# A minibinder against an anti-sigma factor antagonist

The binder covers a mostly helical surface of an anti-sigma factor antagonist from Bacillota, where nonpolar side chains lie among glycines, serines and a few charged residues. The binder itself has 75 residues in three helices.

Target sequence: MKITYIKKDKQLIFEIEEDIDECCVQKIRRRIDNEIQRYMPKEVIFDFSNVSFMDSAGIGLIIGRYKLINMIGGELKIANVNTQIQKIFEMSGLLRLIPVEQKNKKEVQYD

Starting binder sequence: NEEEERILEKLFSGIEEEQLEILLEFNTNRYEKDFEEYKKAGGKRKEELAESLEILATAIKVIIRVLKKKAKERQ

A model of the two together, with the target as the first chain:
């Protein structure tokens, strides 16, 4: 998992580098919570560009981090999910709570 | 549809009860907000809200079903 903090924007980015199952969640959850407490960011992004699969443990991680981040006054965003994962977010209702964005390529920012 | 409900039920069964309760509260609050807007809306916006309400209602139904199963298993 790669972690980037952009001080100017108070933006904390977690790039997840493996599929998200219970084993992965157990390895990364404490680190995620520690970095959020350390930086107290205004915006947290989970970057899914290298994530092909996510199960119920991954959904639970997102739900819990959404609550934690909102409690400190921050906002959670999800980036670069594949079609399968986006459908899971849609069916669960999470898309109504958490913005899901495509990669911010310099060429396109229109809708 | 029934296949999406099956997938969703299996997915939610693996989520801890406390987290499901959080998700239920968020989905219910959003459903109530979208329903109030739906009653006032017309045209394309009303169709968009109807789709949102259908998605939220299905998620809420399945969450409640899973929560009842988990509560029964603890007895």
């Amino acid at each position: 998992m790669k972690i980037t903090y952009i001080k100017k924007d108070k933006q904390l980015i977690f790039e997840i580098e493996e599929d998200i199952d219970e084993c992965c969640v157990q390895k990364i959850r404490r680190r995620i919570d520690n970095e959020i407490q350390r930086y107290m960011p205004k915006e947290v992004i989970f970057d899914f560009s290298n994530v092909s699969f996510m199960d119920s443990a991954g959904i639970g991680l997102i739900i819990g981090r959404y609550k934690l981040i909102n409690m400190i006054g921050g906002e959670l965003k999800i980036a670069n999910v594949n079609t399968q994962i986006q459908k899971i977010f849609e069916m669960s209702g999470l898309l109504r709570l958490i913005p899901v964005e495509q990669k911010n390529k310099k060429e396109v920012q229109y809708d | 549809n029934e296949e999406e409900e099956r997938i969703l039920e299996k997915l939610f069964s693996g989520i801890e009860e406390e987290q499901l309760e959080i998700l239920l509260e968020f989905n219910t609050n959003r459903y109530e907000k979208d329903f109030e807007e739906y009653k006032k809306a017309g045209g394309k916006r009303k169709e968009e809200l109807a789709e949102s309400l259908e998605i939220l209602a299905t998620a809420i139904k399945v969450i409640i079903r899973v929560l009842k199963k988990k509560a029964k298993e603890r007895q």

All structures and binding effects described here come from computation, not measurement. Each trial makes one swap in the best design so far, and only advantageous swaps are carried forward.

## The outskirts and the nonpolar patch

Trial 1 makes K69E in binder helix 3, where the lysine has no steady target contact. The swap is predicted to be tolerated. The glutamate makes no steady contact either, which probably explains why reversing the charge matters so little.

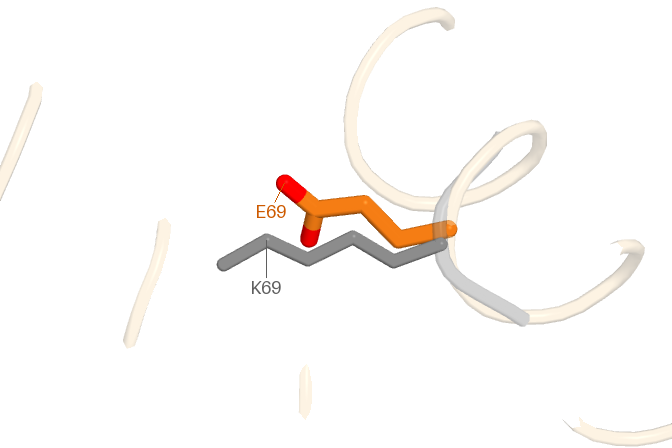
K69E, with the old side chain gray and the new one orange; target residues, blue in close-ups, are too distant to appear. These views use one predicted model apiece and draw its polar contacts as dashes; the text counts only contacts that most of the models share.

Trial 2, L23F, replaces a helix 2 leucine that rests against target I63 and L94. The prediction is advantageous, and F23 is kept. The ring retains those contacts and adds target S92 and L97. Fuller coverage of this patch apparently outweighs two side effects: binder N27 loses its hydrogen bond to the backbone of target S92, and binder R30 comes near the similarly charged target R96.

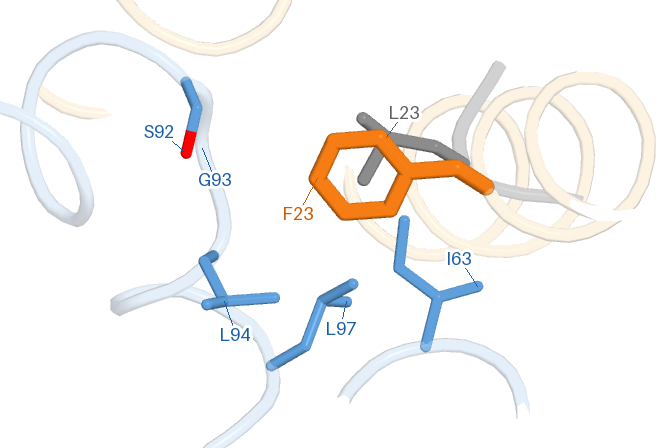
L23F beside target I63, S92, G93, L94 and L97.

## The face of helix 1

Binder L11 lies against target S56 and I59, and trial 3 changes it with L11S. This is predicted to be severely damaging. The serine only grazes target S56, I59 and I88, suggesting that it is too short and polar to replace leucine's packing.

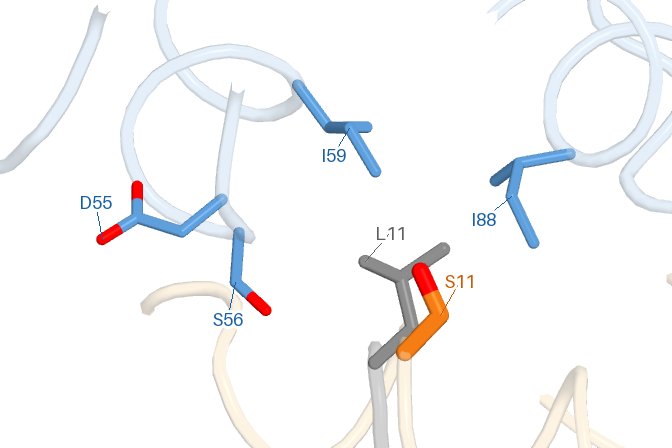
L11S with target D55, S56, I59 and I88.

In trial 4, L8F replaces a leucine touching target M91 and S92. The predicted effect is very damaging. The variant cannot be placed reliably on the target, so its contacts are unknown, but the ring may be too bulky for this site.

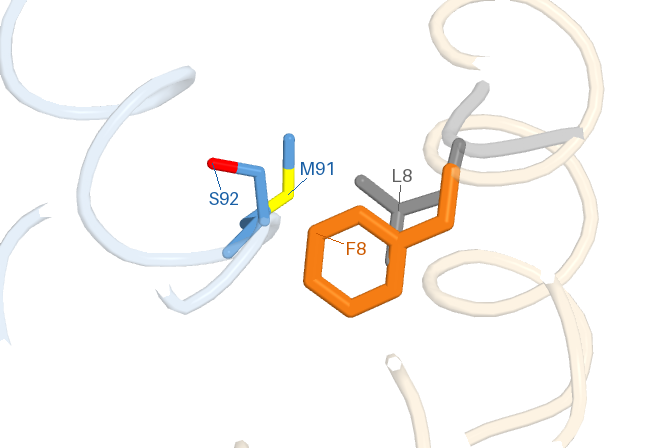
L8F laid onto the earlier design's pose, with target M91 and S92.

Trial 5, L11Y, returns to the leucine beside target S56 and I59. It too is predicted to be highly damaging, and no dependable bound arrangement emerges. Together with the serine result, this suggests a site suited to a medium-sized nonpolar side chain.

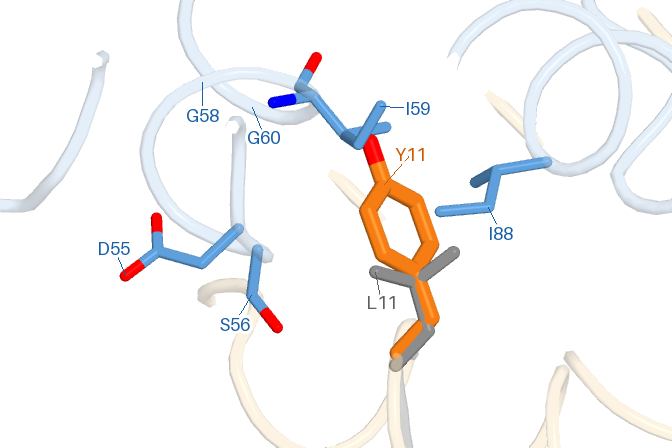
L11Y laid onto the earlier design's pose, with target D55, S56, G58, I59, G60 and I88.

## Around target I59 and G60

Trial 6 makes Q19L in helix 2. The glutamine forms a hydrogen bond to the backbone of target G60 in the starting design, but now only brushes target G60, I63 and G64. The swap is predicted to be advantageous and is carried forward. Leucine settles against target G60, while binder I55 gains contact with target E90 and binder I22 leaves target I63. Glycine has no side chain and exposes a flat stretch of helix, which leucine plausibly covers well.

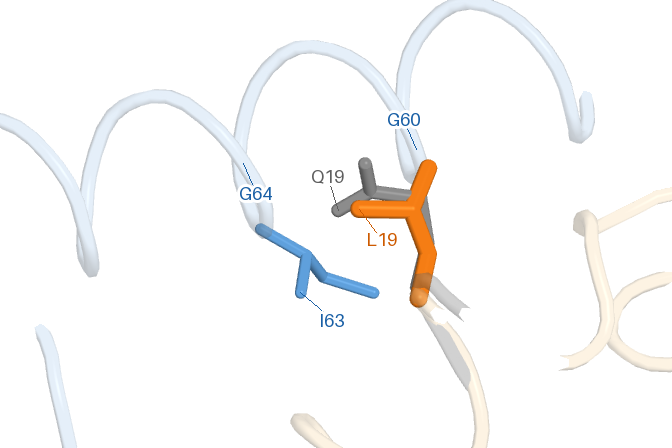
Q19L opposite target G60, I63 and G64.

Trial 7, L19D, replaces that leucine over target G60 and is predicted to be damaging. Aspartate still touches G60, and binder I22 regains target I63, but binder L11 loses target I59 and binder I55 loses target E90. A likely cost is stripping water from a charge that has no partner.

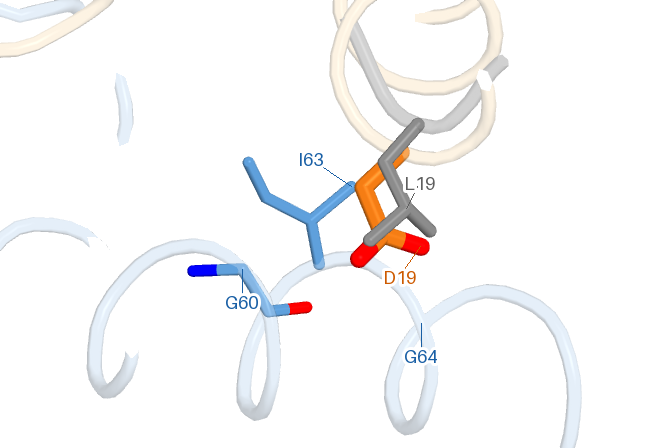
L19D opposite target G60, I63 and G64.

In trial 8, L11Q alters the leucine contacting target S56 and I59. The prediction is strongly damaging. Glutamine keeps only I59, and binder I55 loses target E90. Since glutamine is close to leucine in size, nonpolar character seems to matter as well as bulk.

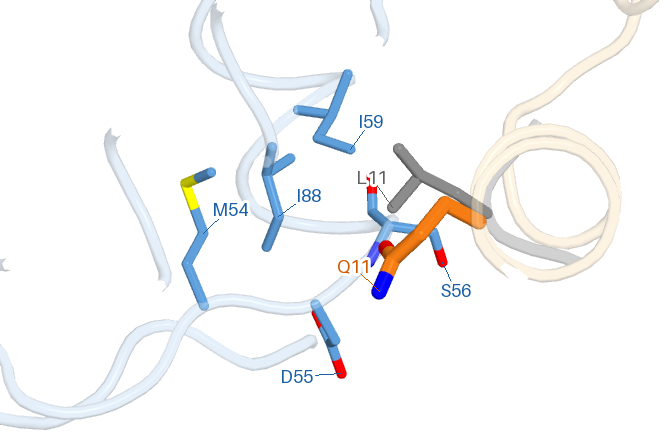
L11Q among target M54, D55, S56, I59 and I88.

## The patch around target L94 and L97

Trial 9 makes F23W, enlarging the ring that meets target I63, S92, L94 and L97. The swap is predicted to be damaging. Tryptophan keeps I63, L94 and L97 and forms a hydrogen bond to the S92 backbone, but binder F26 loses target L97. The larger ring may disturb its neighbor's fit.

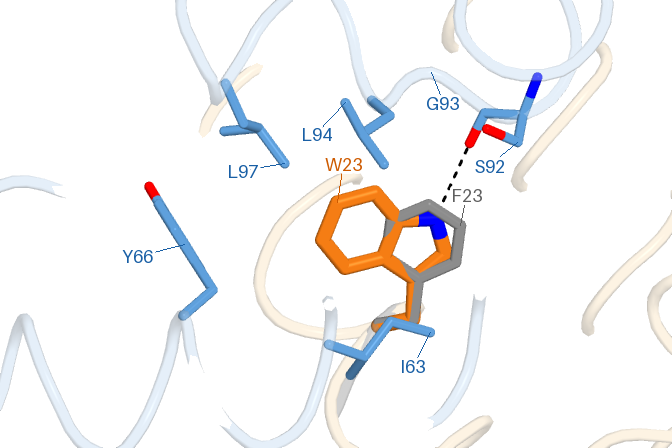
F23W with target I63, Y66, S92, G93, L94 and L97.

Trial 10, F23Y, adds a hydroxyl to the same phenylalanine on the same patch. Again the prediction is damaging. Tyrosine touches target I63, L94 and L97 and forms hydrogen bonds to the backbone of target S92 and L94. These bonds may not repay the cost of burying a polar group, which could also apply to tryptophan.

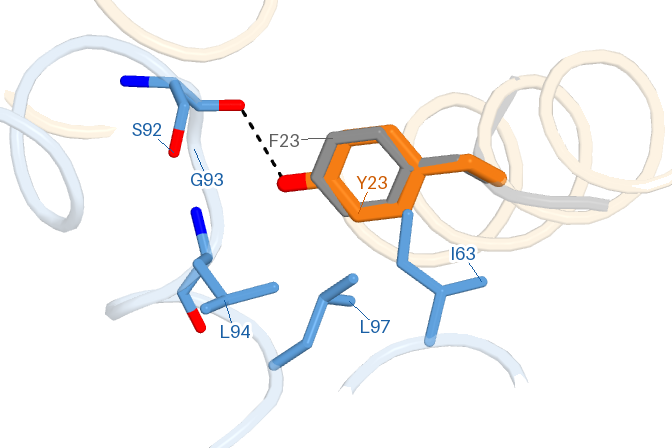
F23Y with target I63, S92, G93, L94 and L97.

Trial 11, N27L, replaces a helix 2 asparagine that now only skims target S92, G93 and L97. Predicted to be advantageous, the swap joins the best design so far. Leucine lies against target G93 and L97, probably extending the nonpolar contact at little cost, since the asparagine's hydrogen bond is already gone.

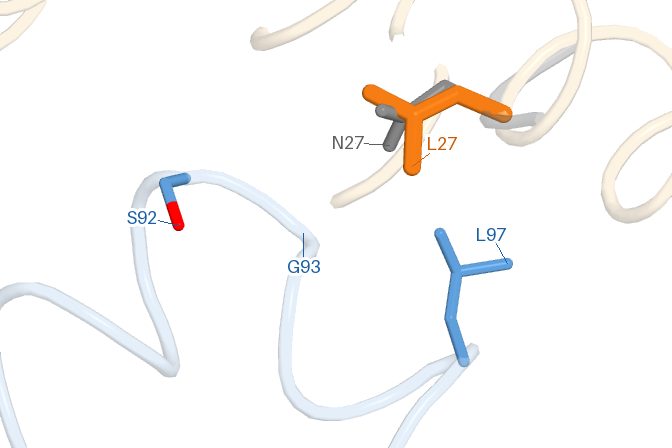
N27L beside target S92, G93 and L97.

## The flanks at target M91 and Y66

Trial 12 makes E4M in helix 1. The glutamate touches target M91, and in the starting design it also forms a salt bridge with target K87. The swap is predicted to be severely damaging, and the variant's position on the target is uncertain. Losing the charge may matter, but the salt bridge is already absent, so the contacts do not explain so large an effect.

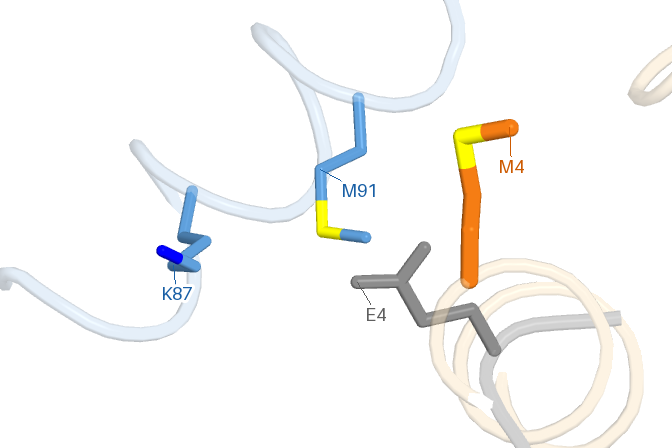
E4M near target K87 and M91.

In trial 13, F26L shrinks a helix 2 side chain that contacts target Y66, K67 and L97. The change is predicted to be tolerated, with no gain, so F26 stays. Leucine retains Y66 and L97, which suggests that this position's contact with K67 is dispensable.

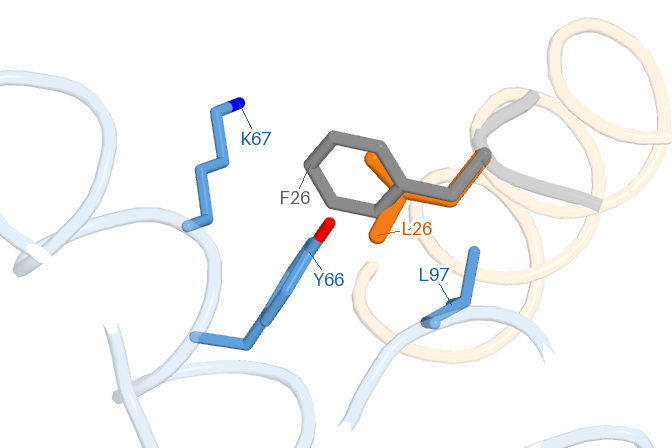
F26L with target Y66, K67 and L97.

Trial 14 repeats L8F, now with binder L19 and L27 present and L8 still against target M91 and S92. The prediction remains very damaging, again without a trustworthy placement. Gains along helix 2 apparently cannot offset a poor fit here.

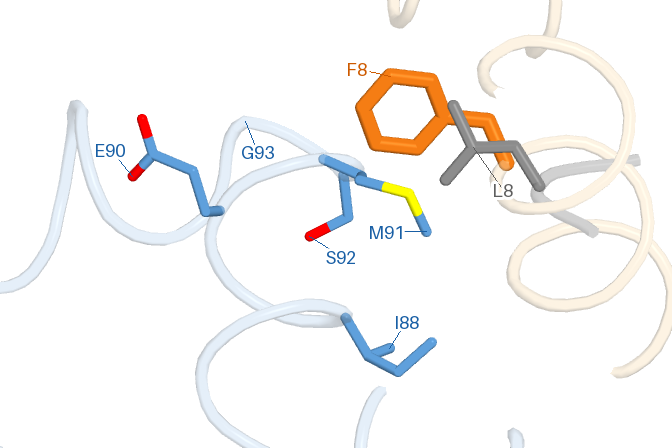
L8F laid onto the earlier design's pose, with target I88, E90, M91, S92 and G93.

## Helix 3 and target R96

Trial 15, L56P, replaces a binder leucine leaning on target R96. This is predicted to be damaging. Proline keeps that contact, binder D34 gains a salt bridge with target R96, and binder I55 and A59 reach target M91 and S92, respectively. The cost probably lies within the binder, because proline lacks the backbone hydrogen used in helical hydrogen bonding.

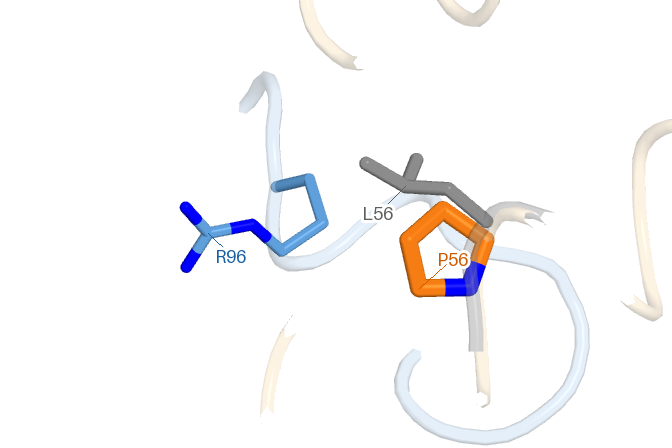
L56P beside target R96.

Trial 16 makes S52Q, lengthening a serine that scarcely reaches target R96. The swap is predicted to be neutral and is not kept. Glutamine rests against R96, binder D34 forms a salt bridge with it, and binder I55 meets target M91. Binder R45 also approaches target R96, and their repulsion may cancel the gains.

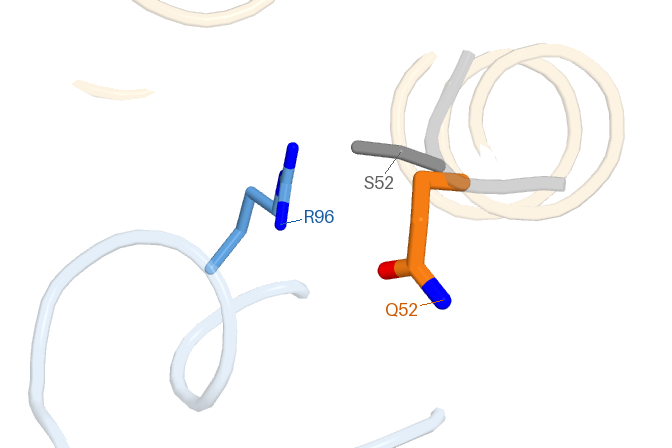
S52Q beside target R96.

## The turn beside target S56

Trial 17, G14T, changes the glycine that ends helix 1 and whose backbone forms a hydrogen bond with target S56. The predicted effect is strongly damaging. Threonine also makes a hydrogen bond to S56, so the contacts offer little explanation. The turn may need a backbone shape that is easy for glycine but strained for threonine.

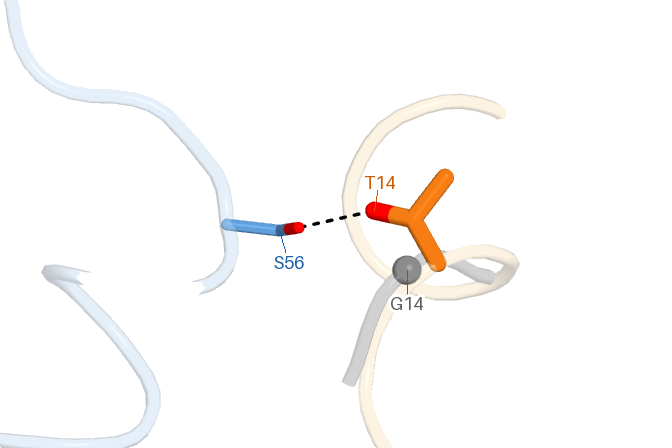
G14T beside target S56.

## The interface as a whole

The best design overall carries L23F, Q19L and N27L. It is predicted to bind far better than the start, and its interface is modelled with confidence.

Final binder sequence: NEEEERILEKLFSGIEEELLEIFLEFLTNRYEKDFEEYKKAGGKRKEELAESLEILATAIKVIIRVLKKKAKERQ

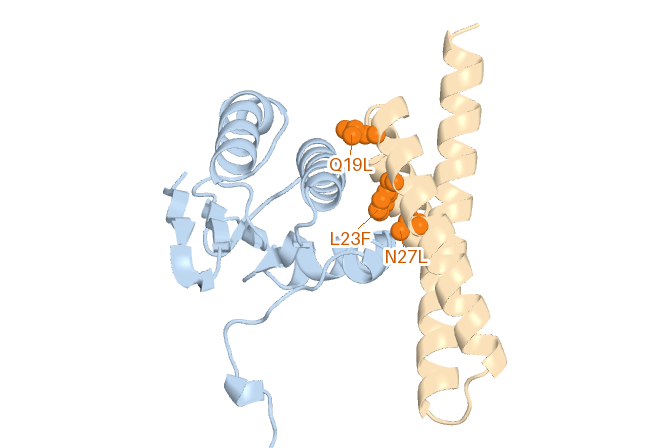
The whole final complex, with the target pale blue, the binder pale orange and side chains that differ from the start as orange spheres.

On binder helix 2, the predictions favor a nonpolar face: leucine at 19 over target G60, phenylalanine at 23 against target I63, L94 and L97, and leucine at 27 against target G93 and L97. Binder position 26 accepts phenylalanine or leucine. Helix 1 is less forgiving, and the predictions favor keeping glutamate at 4, leucine at 8 and 11, and glycine at 14.

They disfavor large rings at binder positions 8 and 11, polar side chains at 11 and 19, rings bearing polar groups at 23, and proline at 56. Against this target, well-fitted nonpolar side chains on an undisturbed backbone are predicted to do more than added hydrogen bonds or salt bridges.